# Shaping an antibody interface on a Bacillales phosphatase

The target is a dual specificity protein phosphatase family protein from Bacillales; the sequence shown may be a single domain of it. The binding site is largely helical, with contributions from loops and strands, and the binder is an antibody Fv with heavy and light variable domains.

Target sequence: MNIVEMIPHQLYIGGKIKNSDLEFIYNHITAIINLRTEPDLLPFNFNQIVMVWTPLTISSTPGVNWTIKMTKLISRLIDSKHIVFLHDTIGIQRLGFVITAFYMYRFNLTRDQALALIRQKKSNINPPENYMNLLLEFEATLQRS

Starting binder: VH: QVQLVQSGAEVKKPGSSVKVSCKASGYTFGDKKTHWVRQAPGQGLEWIGYIIPAVGLIEYNQKFKDKATITADESTNTAYMELSSLRSEDTAVYYCARQKRRIDYWGQGTLVTVSS VL: DIQMTQSPSTLSASVGDRVTITCSASSSLSFIHWYQQKPGKAPKLLIYTTSKLQSGVPARFSGSGSGTEFTLTISSLQPDDFATYYCHQGLSLPLTFGQGTKVEVK

Here is the predicted structure of the unmutated complex.
Amino acid sequence: MNIVEMIPHQLYIGGKIKNSDLEFIYNHITAIINLRTEPDLLPFNFNQIVMVWTPLTISSTPGVNWTIKMTKLISRLIDSKHIVFLHDTIGIQRLGFVITAFYMYRFNLTRDQALALIRQKKSNINPPENYMNLLLEFEATLQRS
Amino acid sequence: QVQLVQSGAEVKKPGSSVKVSCKASGYTFGDKKTHWVRQAPGQGLEWIGYIIPAVGLIEYNQKFKDKATITADESTNTAYMELSSLRSEDTAVYYCARQKRRIDYWGQGTLVTVSS
Amino acid sequence: DIQMTQSPSTLSASVGDRVTITCSASSSLSFIHWYQQKPGKAPKLLIYTTSKLQSGVPARFSGSGSGTEFTLTISSLQPDDFATYYCHQGLSLPLTFGQGTKVEVK
Repeated sequence: MNIVEMIPHQLYIGGKIKNSDLEFIYNHITAIINLRTEPDLLPFNFNQIVMVWTPLTISSTPGVNWTIKMTKLISRLIDSKHIVFLHDTIGIQRLGFVITAFYMYRFNLTRDQALALIRQKKSNINPPENYMNLLLEFEATLQRS
Repeated sequence: QVQLVQSGAEVKKPGSSVKVSCKASGYTFGDKKTHWVRQAPGQGLEWIGYIIPAVGLIEYNQKFKDKATITADESTNTAYMELSSLRSEDTAVYYCARQKRRIDYWGQGTLVTVSS
Repeated sequence: DIQMTQSPSTLSASVGDRVTITCSASSSLSFIHWYQQKPGKAPKLLIYTTSKLQSGVPARFSGSGSGTEFTLTISSLQPDDFATYYCHQGLSLPLTFGQGTKVEVK
């Protein structure tokens, strides 16, 4: 299955949306966050799904301020009772950065605590090295808040 | 109104066990850390561990790893701490406390007395 | 483990006095927190992130410091301020508290 449940009834993660995912998304997802550099092109017969497109690249990081805004956005969607699907292309690298940052923010965890916890559900999560360094910067920022 | 209400005082024999409860209200219990802290008579505060119920993460002070077992039930918004193989030096007030960014709300404490 | 050592252990003071409590950490910390505890009561958060007052805490309380040395100051002691004060680090596991400073009536 391309879609992994991280937090029941709140948060799901995966790669690029495939036709085989559409029934699950239709029945269970109310907000989609797309981290790919390309939009989700397939039309969805879902007039009520919140669509958020926030592209990331592997080669450069978006910075701490972007990370703060993204983790707050995910938290606001969940607190508003949305069921969020967060995805990139493969579901490993950029997704790995964002889901780790979200766990750090939401559950007040260090980078390494968050990664260990996330990898229990999706063991191949692996943010690129530049993003791993950004997560340390984010950790320091969270500690001061 | 954030509130943590703990179970009542306990008097126990050495070698027995006790389970202290901590019922949370006024906030989203599952995604916050619930800490356990002890205070022996006339002594300071000593951190035991915490749980994040929504993700099942439990962290222990290594000193208490073989003494305390922390659990939670999200359906009742209740955290638990069980102390095993009780000894007289386990006599203390045991607090639960909530952490949002920092530990900001505490239960009223549960006195556990271990005497023969 | 990061040890937190408070000074003094006990402090006798009168209403109106300026009270200063210090907390020394065994390793550098980005910040600490301060708690107040009255007999038979749970601790209460006073100051977080070294210097920021928790909601409802009177302005006579202040905190400062960096690195390994931190202070709590009560500018003019009031009757409600006789209590035990604890510094706390929440940055490194295991979490630790100072041994406490009892502020009592002179």

Residues are numbered sequentially along each chain, without an antibody numbering scheme. All structures, and all gains, losses and ties described here, are computed rather than measured.

Target R106, F107, N108 and L109 form a continuous stretch that faces the heavy chain, with Q113 and L117 nearby. At the target's C-terminus, Q143 and R144 meet the light chain, while S145 meets the third heavy-chain binding loop, CDR-H3. Each trial makes one or two swaps in the best design so far, called the template, and is compared with it.

## Trial 1: Heavy D31->N/light S30->N

Introduced into the starting template, heavy D31->N/light S30->N is predicted to make little difference to binding.

Heavy D31, in CDR-H1, forms a salt bridge with target R106 and rests against target F107. Asparagine is similar in shape but uncharged, so it keeps the F107 contact and loses the bridge. In CDR-L1, light S30 only grazes target R144, whereas N30 makes a backbone hydrogen bond to it. The changes may offset each other, or both may matter little here. Neither swap is kept.

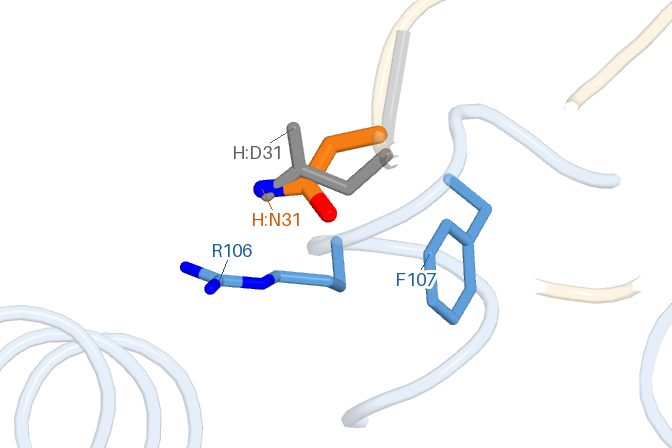
Heavy D31->N beside target R106 and F107, with the old side chain in gray, the new one in orange and target residues in blue. Dashes in these pictures mark polar contacts in a single prediction; some don't hold up in repeat predictions, and the text doesn't count them.

## Trial 2: Heavy R101->Y

The heavy R101->Y mutant should bind the target far less avidly than the template.

Heavy R101 lies in CDR-H3 and makes a backbone hydrogen bond to target N108. With tyrosine, the binder cannot be placed reliably, so there are no new contacts to interpret. A backbone bond does not in itself require arginine, which suggests that the side chain's charge, reach or flexibility also matters. The template stays as it is.

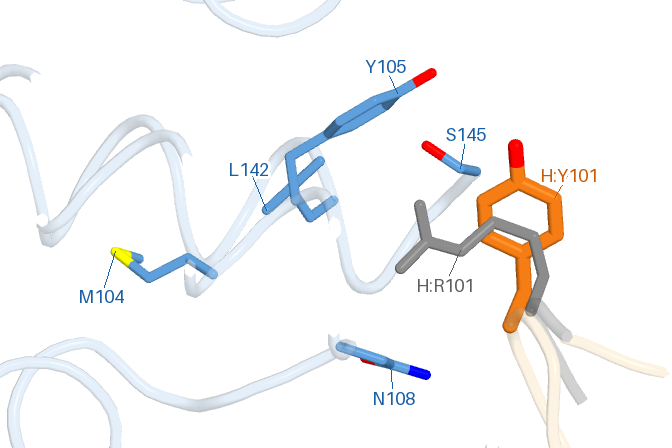
Heavy R101->Y with target M104, Y105, N108, L142 and S145.

## Trial 3: Heavy K33->Y/light L93->Q

The binder with heavy K33->Y/light L93->Q is predicted to be a much weaker hit than the template.

Heavy K33, in CDR-H1, lies against target N108 and hydrogen-bonds to its backbone. Light L93, in CDR-L3, merely brushes target Q113. The variant has no trustworthy modelled position on the target. Losing lysine's slender chain and hydrogen-bonding tip is a plausible cause, but the paired swaps prevent a firm assignment. Both are discarded.

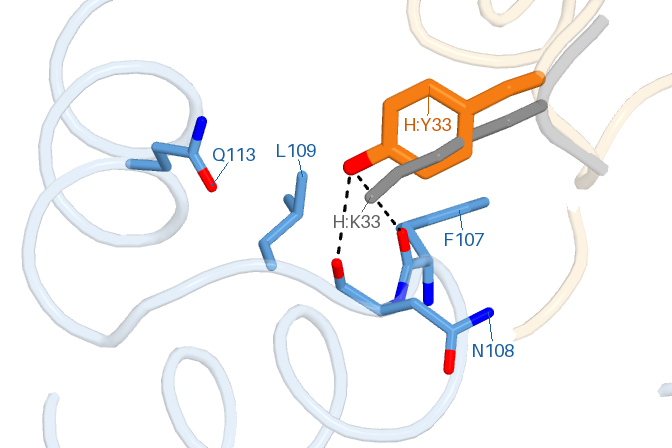
Heavy K33->Y with target F107, N108, L109 and Q113.

## Trial 4: Heavy D31->E/heavy Q99->N

Heavy D31->E/heavy Q99->N greatly strengthens predicted binding.

One swap lengthens an acid, and the other shortens an amide. Heavy E31 retains the salt bridge to target R106 and the contact with target F107. In CDR-H3, heavy N99 skims target N108, as Q99 does. Heavy R101 even loses its backbone hydrogen bond to N108. These contacts do not explain the gain, and neither swap can claim it alone. Both enter the template.

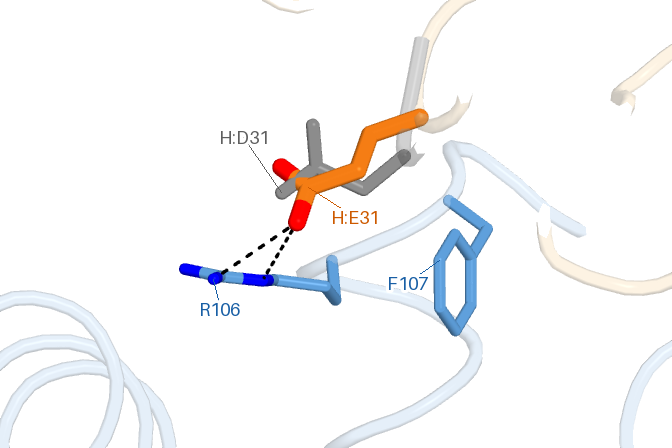
Heavy D31->E with target R106 and F107.

## Trial 5: Heavy A54->R/heavy N99->E

With heavy A54->R/heavy N99->E, the binder may well hold the target more avidly, according to the prediction.

Heavy A54, in CDR-H2, scarcely reaches target F107. Arginine's long side chain, whose stem can act as a nonpolar surface, lies against both F107 and target I7. Heavy E99 turns a marginal contact with target N108 into a hydrogen bond, a natural pairing of carboxylate and amide.

Elsewhere, heavy R101 regains its backbone bond to N108, while heavy K33 loses its close packing with N108 and heavy E59 loses a hydrogen bond to target Q113. The added contacts appear to outweigh the losses, though each swap's share is unknown. Both are carried forward.

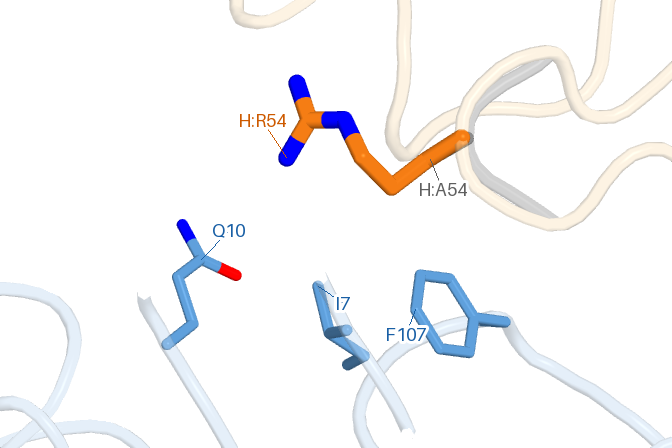
Heavy A54->R with target I7, Q10 and F107.

## Trial 6: Light S30->G

Predicted binding after light S30->G is about the same.

Glycine removes the side chain and gives the loop more freedom. Light G30 makes a backbone hydrogen bond to target R144, where serine has only a glancing contact. Asparagine makes this bond in trial 1, also without an overall gain, so the position seems tolerant. The template retains serine.

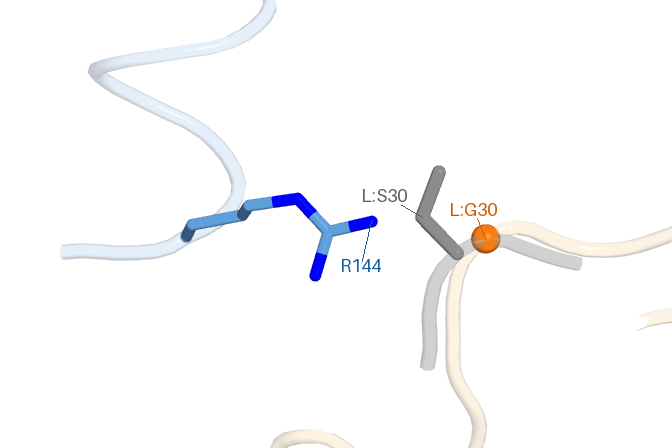
Light S30->G beside target R144.

## Trial 7: Heavy I52->R/light L91->V

Made in the template, the heavy I52->R/light L91->V change is predicted to impair binding severely.

Heavy I52, in CDR-H2, sits against target F107, and light L91, in CDR-L3, against target Q143. The variant's placement is too uncertain to assign contacts. Arginine brings charge and length to a snug nonpolar contact, while valine may be too short to replace leucine. Either could be responsible, and neither is kept.

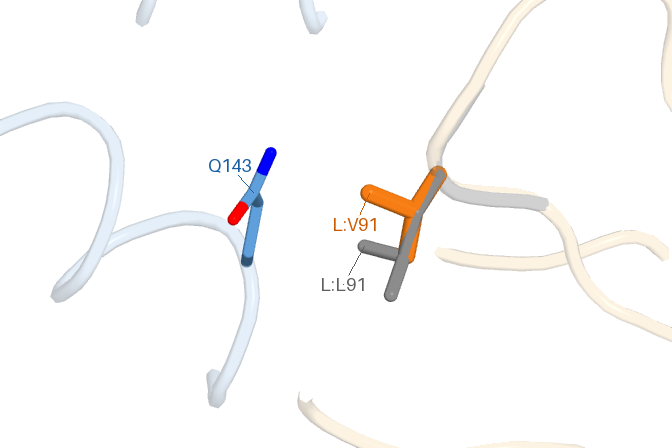
Light L91->V near target Q143, with the variant laid onto the template's pose.

## Trial 8: Heavy L57->I/heavy R101->I

The heavy L57->I/heavy R101->I mutant is expected to bind much less avidly than the template.

In CDR-H2, heavy I57 preserves leucine's contact with target L117 and adds one with target L109. The changes at heavy 101 are more extensive. In this template, R101 hydrogen-bonds to the backbone of target Y105, lies against target N108, and bonds to N108 through both backbone and side chain. Of these, isoleucine keeps only the backbone bond to N108, and it now touches target S145.

Together with trial 2, this points to arginine's long, hydrogen-bond-donating side chain as the likely loss, although heavy I57 is not tested alone. The template is unchanged.

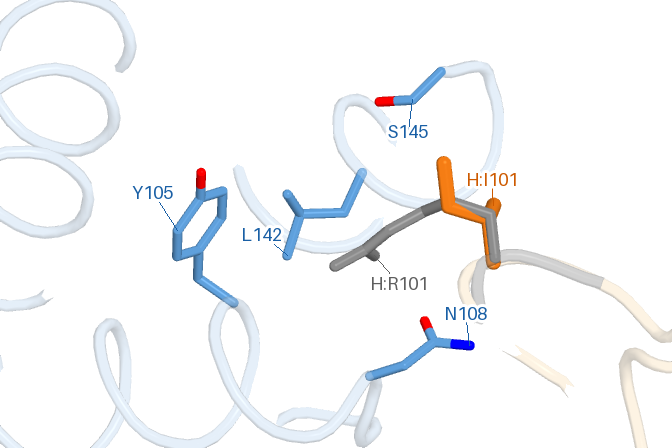
Heavy R101->I with target Y105, N108, L142 and S145.

## Trial 9: Heavy E31->M

The binder with heavy E31->M is a far weaker predicted hit than the template.

Methionine, like glutamate, lies against target R106 and F107, but it cannot form the salt bridge to R106. Heavy R54 also loses its contact with F107. Since the uncharged asparagine is tolerated in the pair of trial 1, charge may be only part of the explanation; disturbed packing around F107 may add to the cost. The swap is dropped.

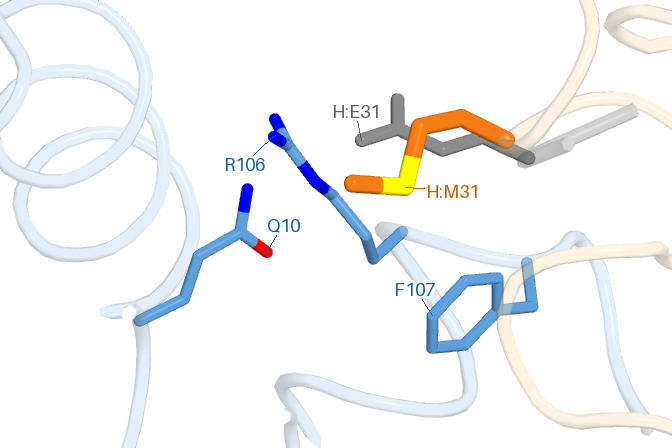
Heavy E31->M with target Q10, R106 and F107.

## Trial 10: Light L93->M

Light L93->M leaves predicted binding essentially unchanged.

Leucine and methionine are both nonpolar, and each makes only a faint contact with target Q113. A conservative swap at the edge of the interface apparently has little to gain or lose. Leucine stays in the template.

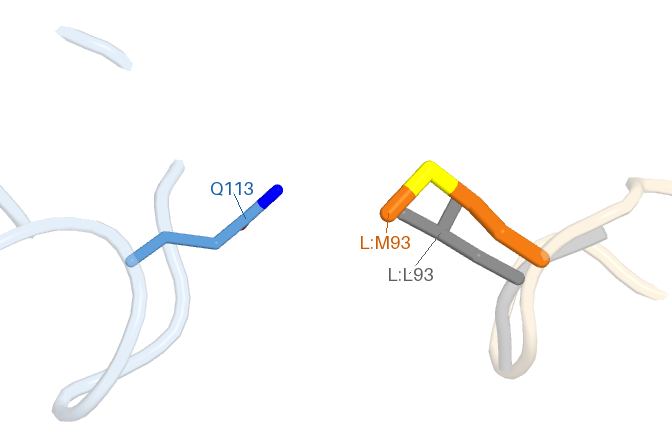
Light L93->M beside target Q113.

## Trial 11: Heavy E31->D

With heavy E31->D, the prediction is that the binder may well bind more avidly.

The shorter acid keeps the salt bridge to target R106 and the contact with target F107. It gives up glutamate's packing against R106 and sits near the like charge of target D79, so the contacts offer no clear reason for the gain.

This single swap favors aspartate in the present setting. It also hints that heavy Q99->N drives the gain in trial 4, although the surrounding residues differ. Heavy D31, the starting residue, returns to the template.

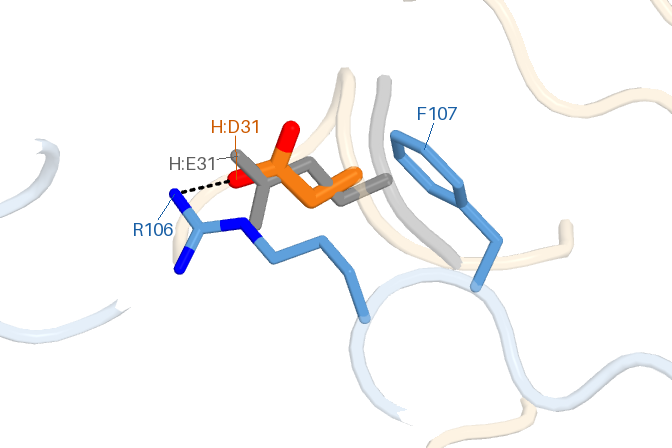
Heavy E31->D with target R106 and F107.

## Trial 12: Heavy D31->S/light F31->E

Binding after heavy D31->S/light F31->E is predicted to be weaker.

Heavy S31 touches target R106 and F107 and avoids the like-charge approach to target D79, but it forfeits the salt bridge. In CDR-L1, the ring of light F31 rests on target Q143, which glutamate hardly reaches. Heavy R54 also exchanges its F107 contact for a hydrogen bond to the backbone of target P8. Lost charge pairing and lost packing could both contribute. Neither swap is retained.

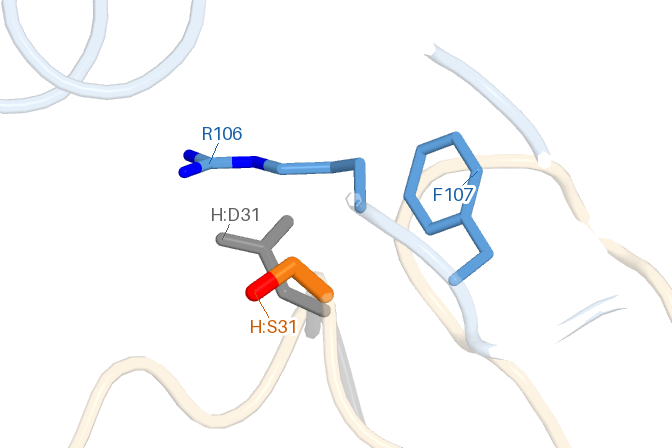
Heavy D31->S with target R106 and F107.

## Trial 13: Heavy K33->I/heavy R54->V

Placed in the template, heavy K33->I/heavy R54->V is predicted to reduce binding sharply.

Two long, basic side chains become short, branched and nonpolar. In the template, heavy K33 lies against target N108 and bonds to its backbone, while heavy R54 spans target I7 and F107. No dependable arrangement emerges for the variant. As in trial 3, replacing K33 accompanies a large loss, but again a second swap may share the blame. Both are set aside.

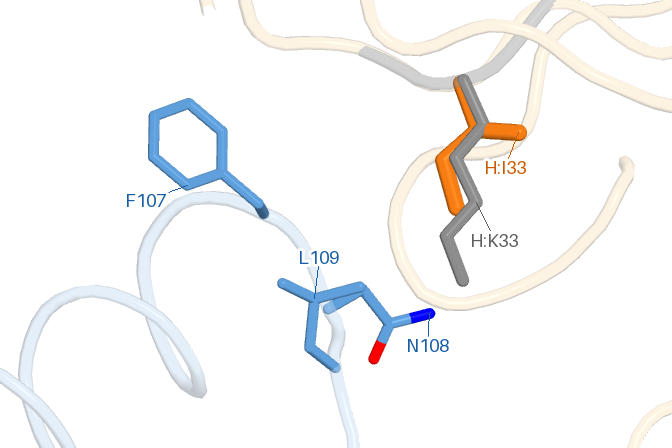
Heavy K33->I with target F107, N108 and L109, the variant laid onto the template's pose.

## Trial 14: Heavy D31->N/heavy R54->M

The heavy D31->N/heavy R54->M mutant should bind less avidly than the template.

Heavy M54 preserves the contacts with target I7 and F107. Heavy N31 still touches F107 and removes the like charge near target D79, but loses the salt bridge to target R106. That bridge is the most visible loss. However, N31 is tolerated in trial 1, so its cost may depend on context, or arginine at heavy 54 may offer more than packing. The template is unchanged.

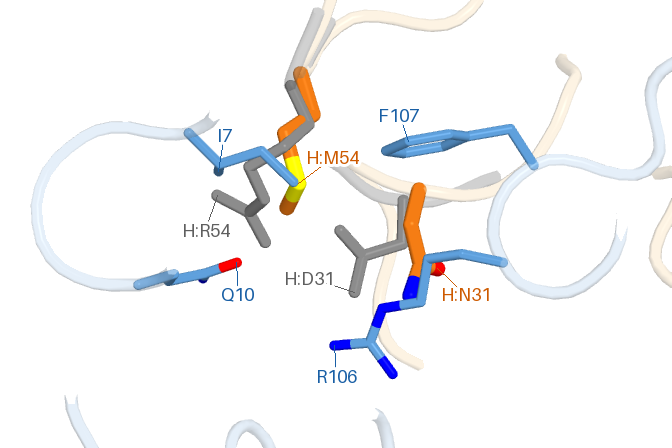
Heavy D31->N/heavy R54->M with target I7, Q10, R106 and F107.

## The resulting design

The best design overall is the template from trial 11. It differs from the start only by heavy A54->R/heavy Q99->E, yet it is predicted to bind far better, and its interface is modelled with confidence.

Final binder: VH: QVQLVQSGAEVKKPGSSVKVSCKASGYTFGDKKTHWVRQAPGQGLEWIGYIIPRVGLIEYNQKFKDKATITADESTNTAYMELSSLRSEDTAVYYCAREKRRIDYWGQGTLVTVSS VL: DIQMTQSPSTLSASVGDRVTITCSASSSLSFIHWYQQKPGKAPKLLIYTTSKLQSGVPARFSGSGSGTEFTLTISSLQPDDFATYYCHQGLSLPLTFGQGTKVEVK

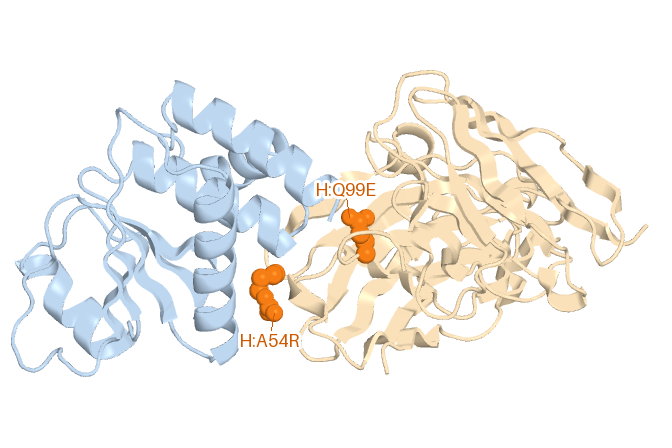
The whole final complex, with the target in pale blue, the binder in pale orange and side chains that differ from the start as orange spheres.

## What this target wants from a binder

The predictions favor close packing around target F107. Heavy I52 and V55 supply compact nonpolar side chains, with V55 also reaching target Y103 and L117, while the long heavy R54 extends to target I7. Beside them, an acid at heavy 31, preferably aspartate, pairs with target R106.

Around target N108, the predictions favor hydrogen-bonding partners: heavy K33, E99, R101 and the backbone of heavy K100. Arginine at heavy 101, which also bonds to the backbone of target Y105, has support from a single swap; the evidence for K33 and E99 comes from pairs.

At the target's C-terminus, the favored design sets the aromatic light F31 and aliphatic light L91 against Q143. Light S30, T49 and K52 meet target R144, and heavy R102 bonds to the backbone of target S145. Light 30 and 93 tolerate modest changes without a predicted gain.

The predictions argue against aromatic or branched nonpolar replacements at heavy 33 and 101, and against methionine at heavy 31. More tentatively, they discourage removing the acid at heavy 31, replacing heavy R54 with a nonpolar residue, adding charge at heavy 52 or light 31, and shortening light L91.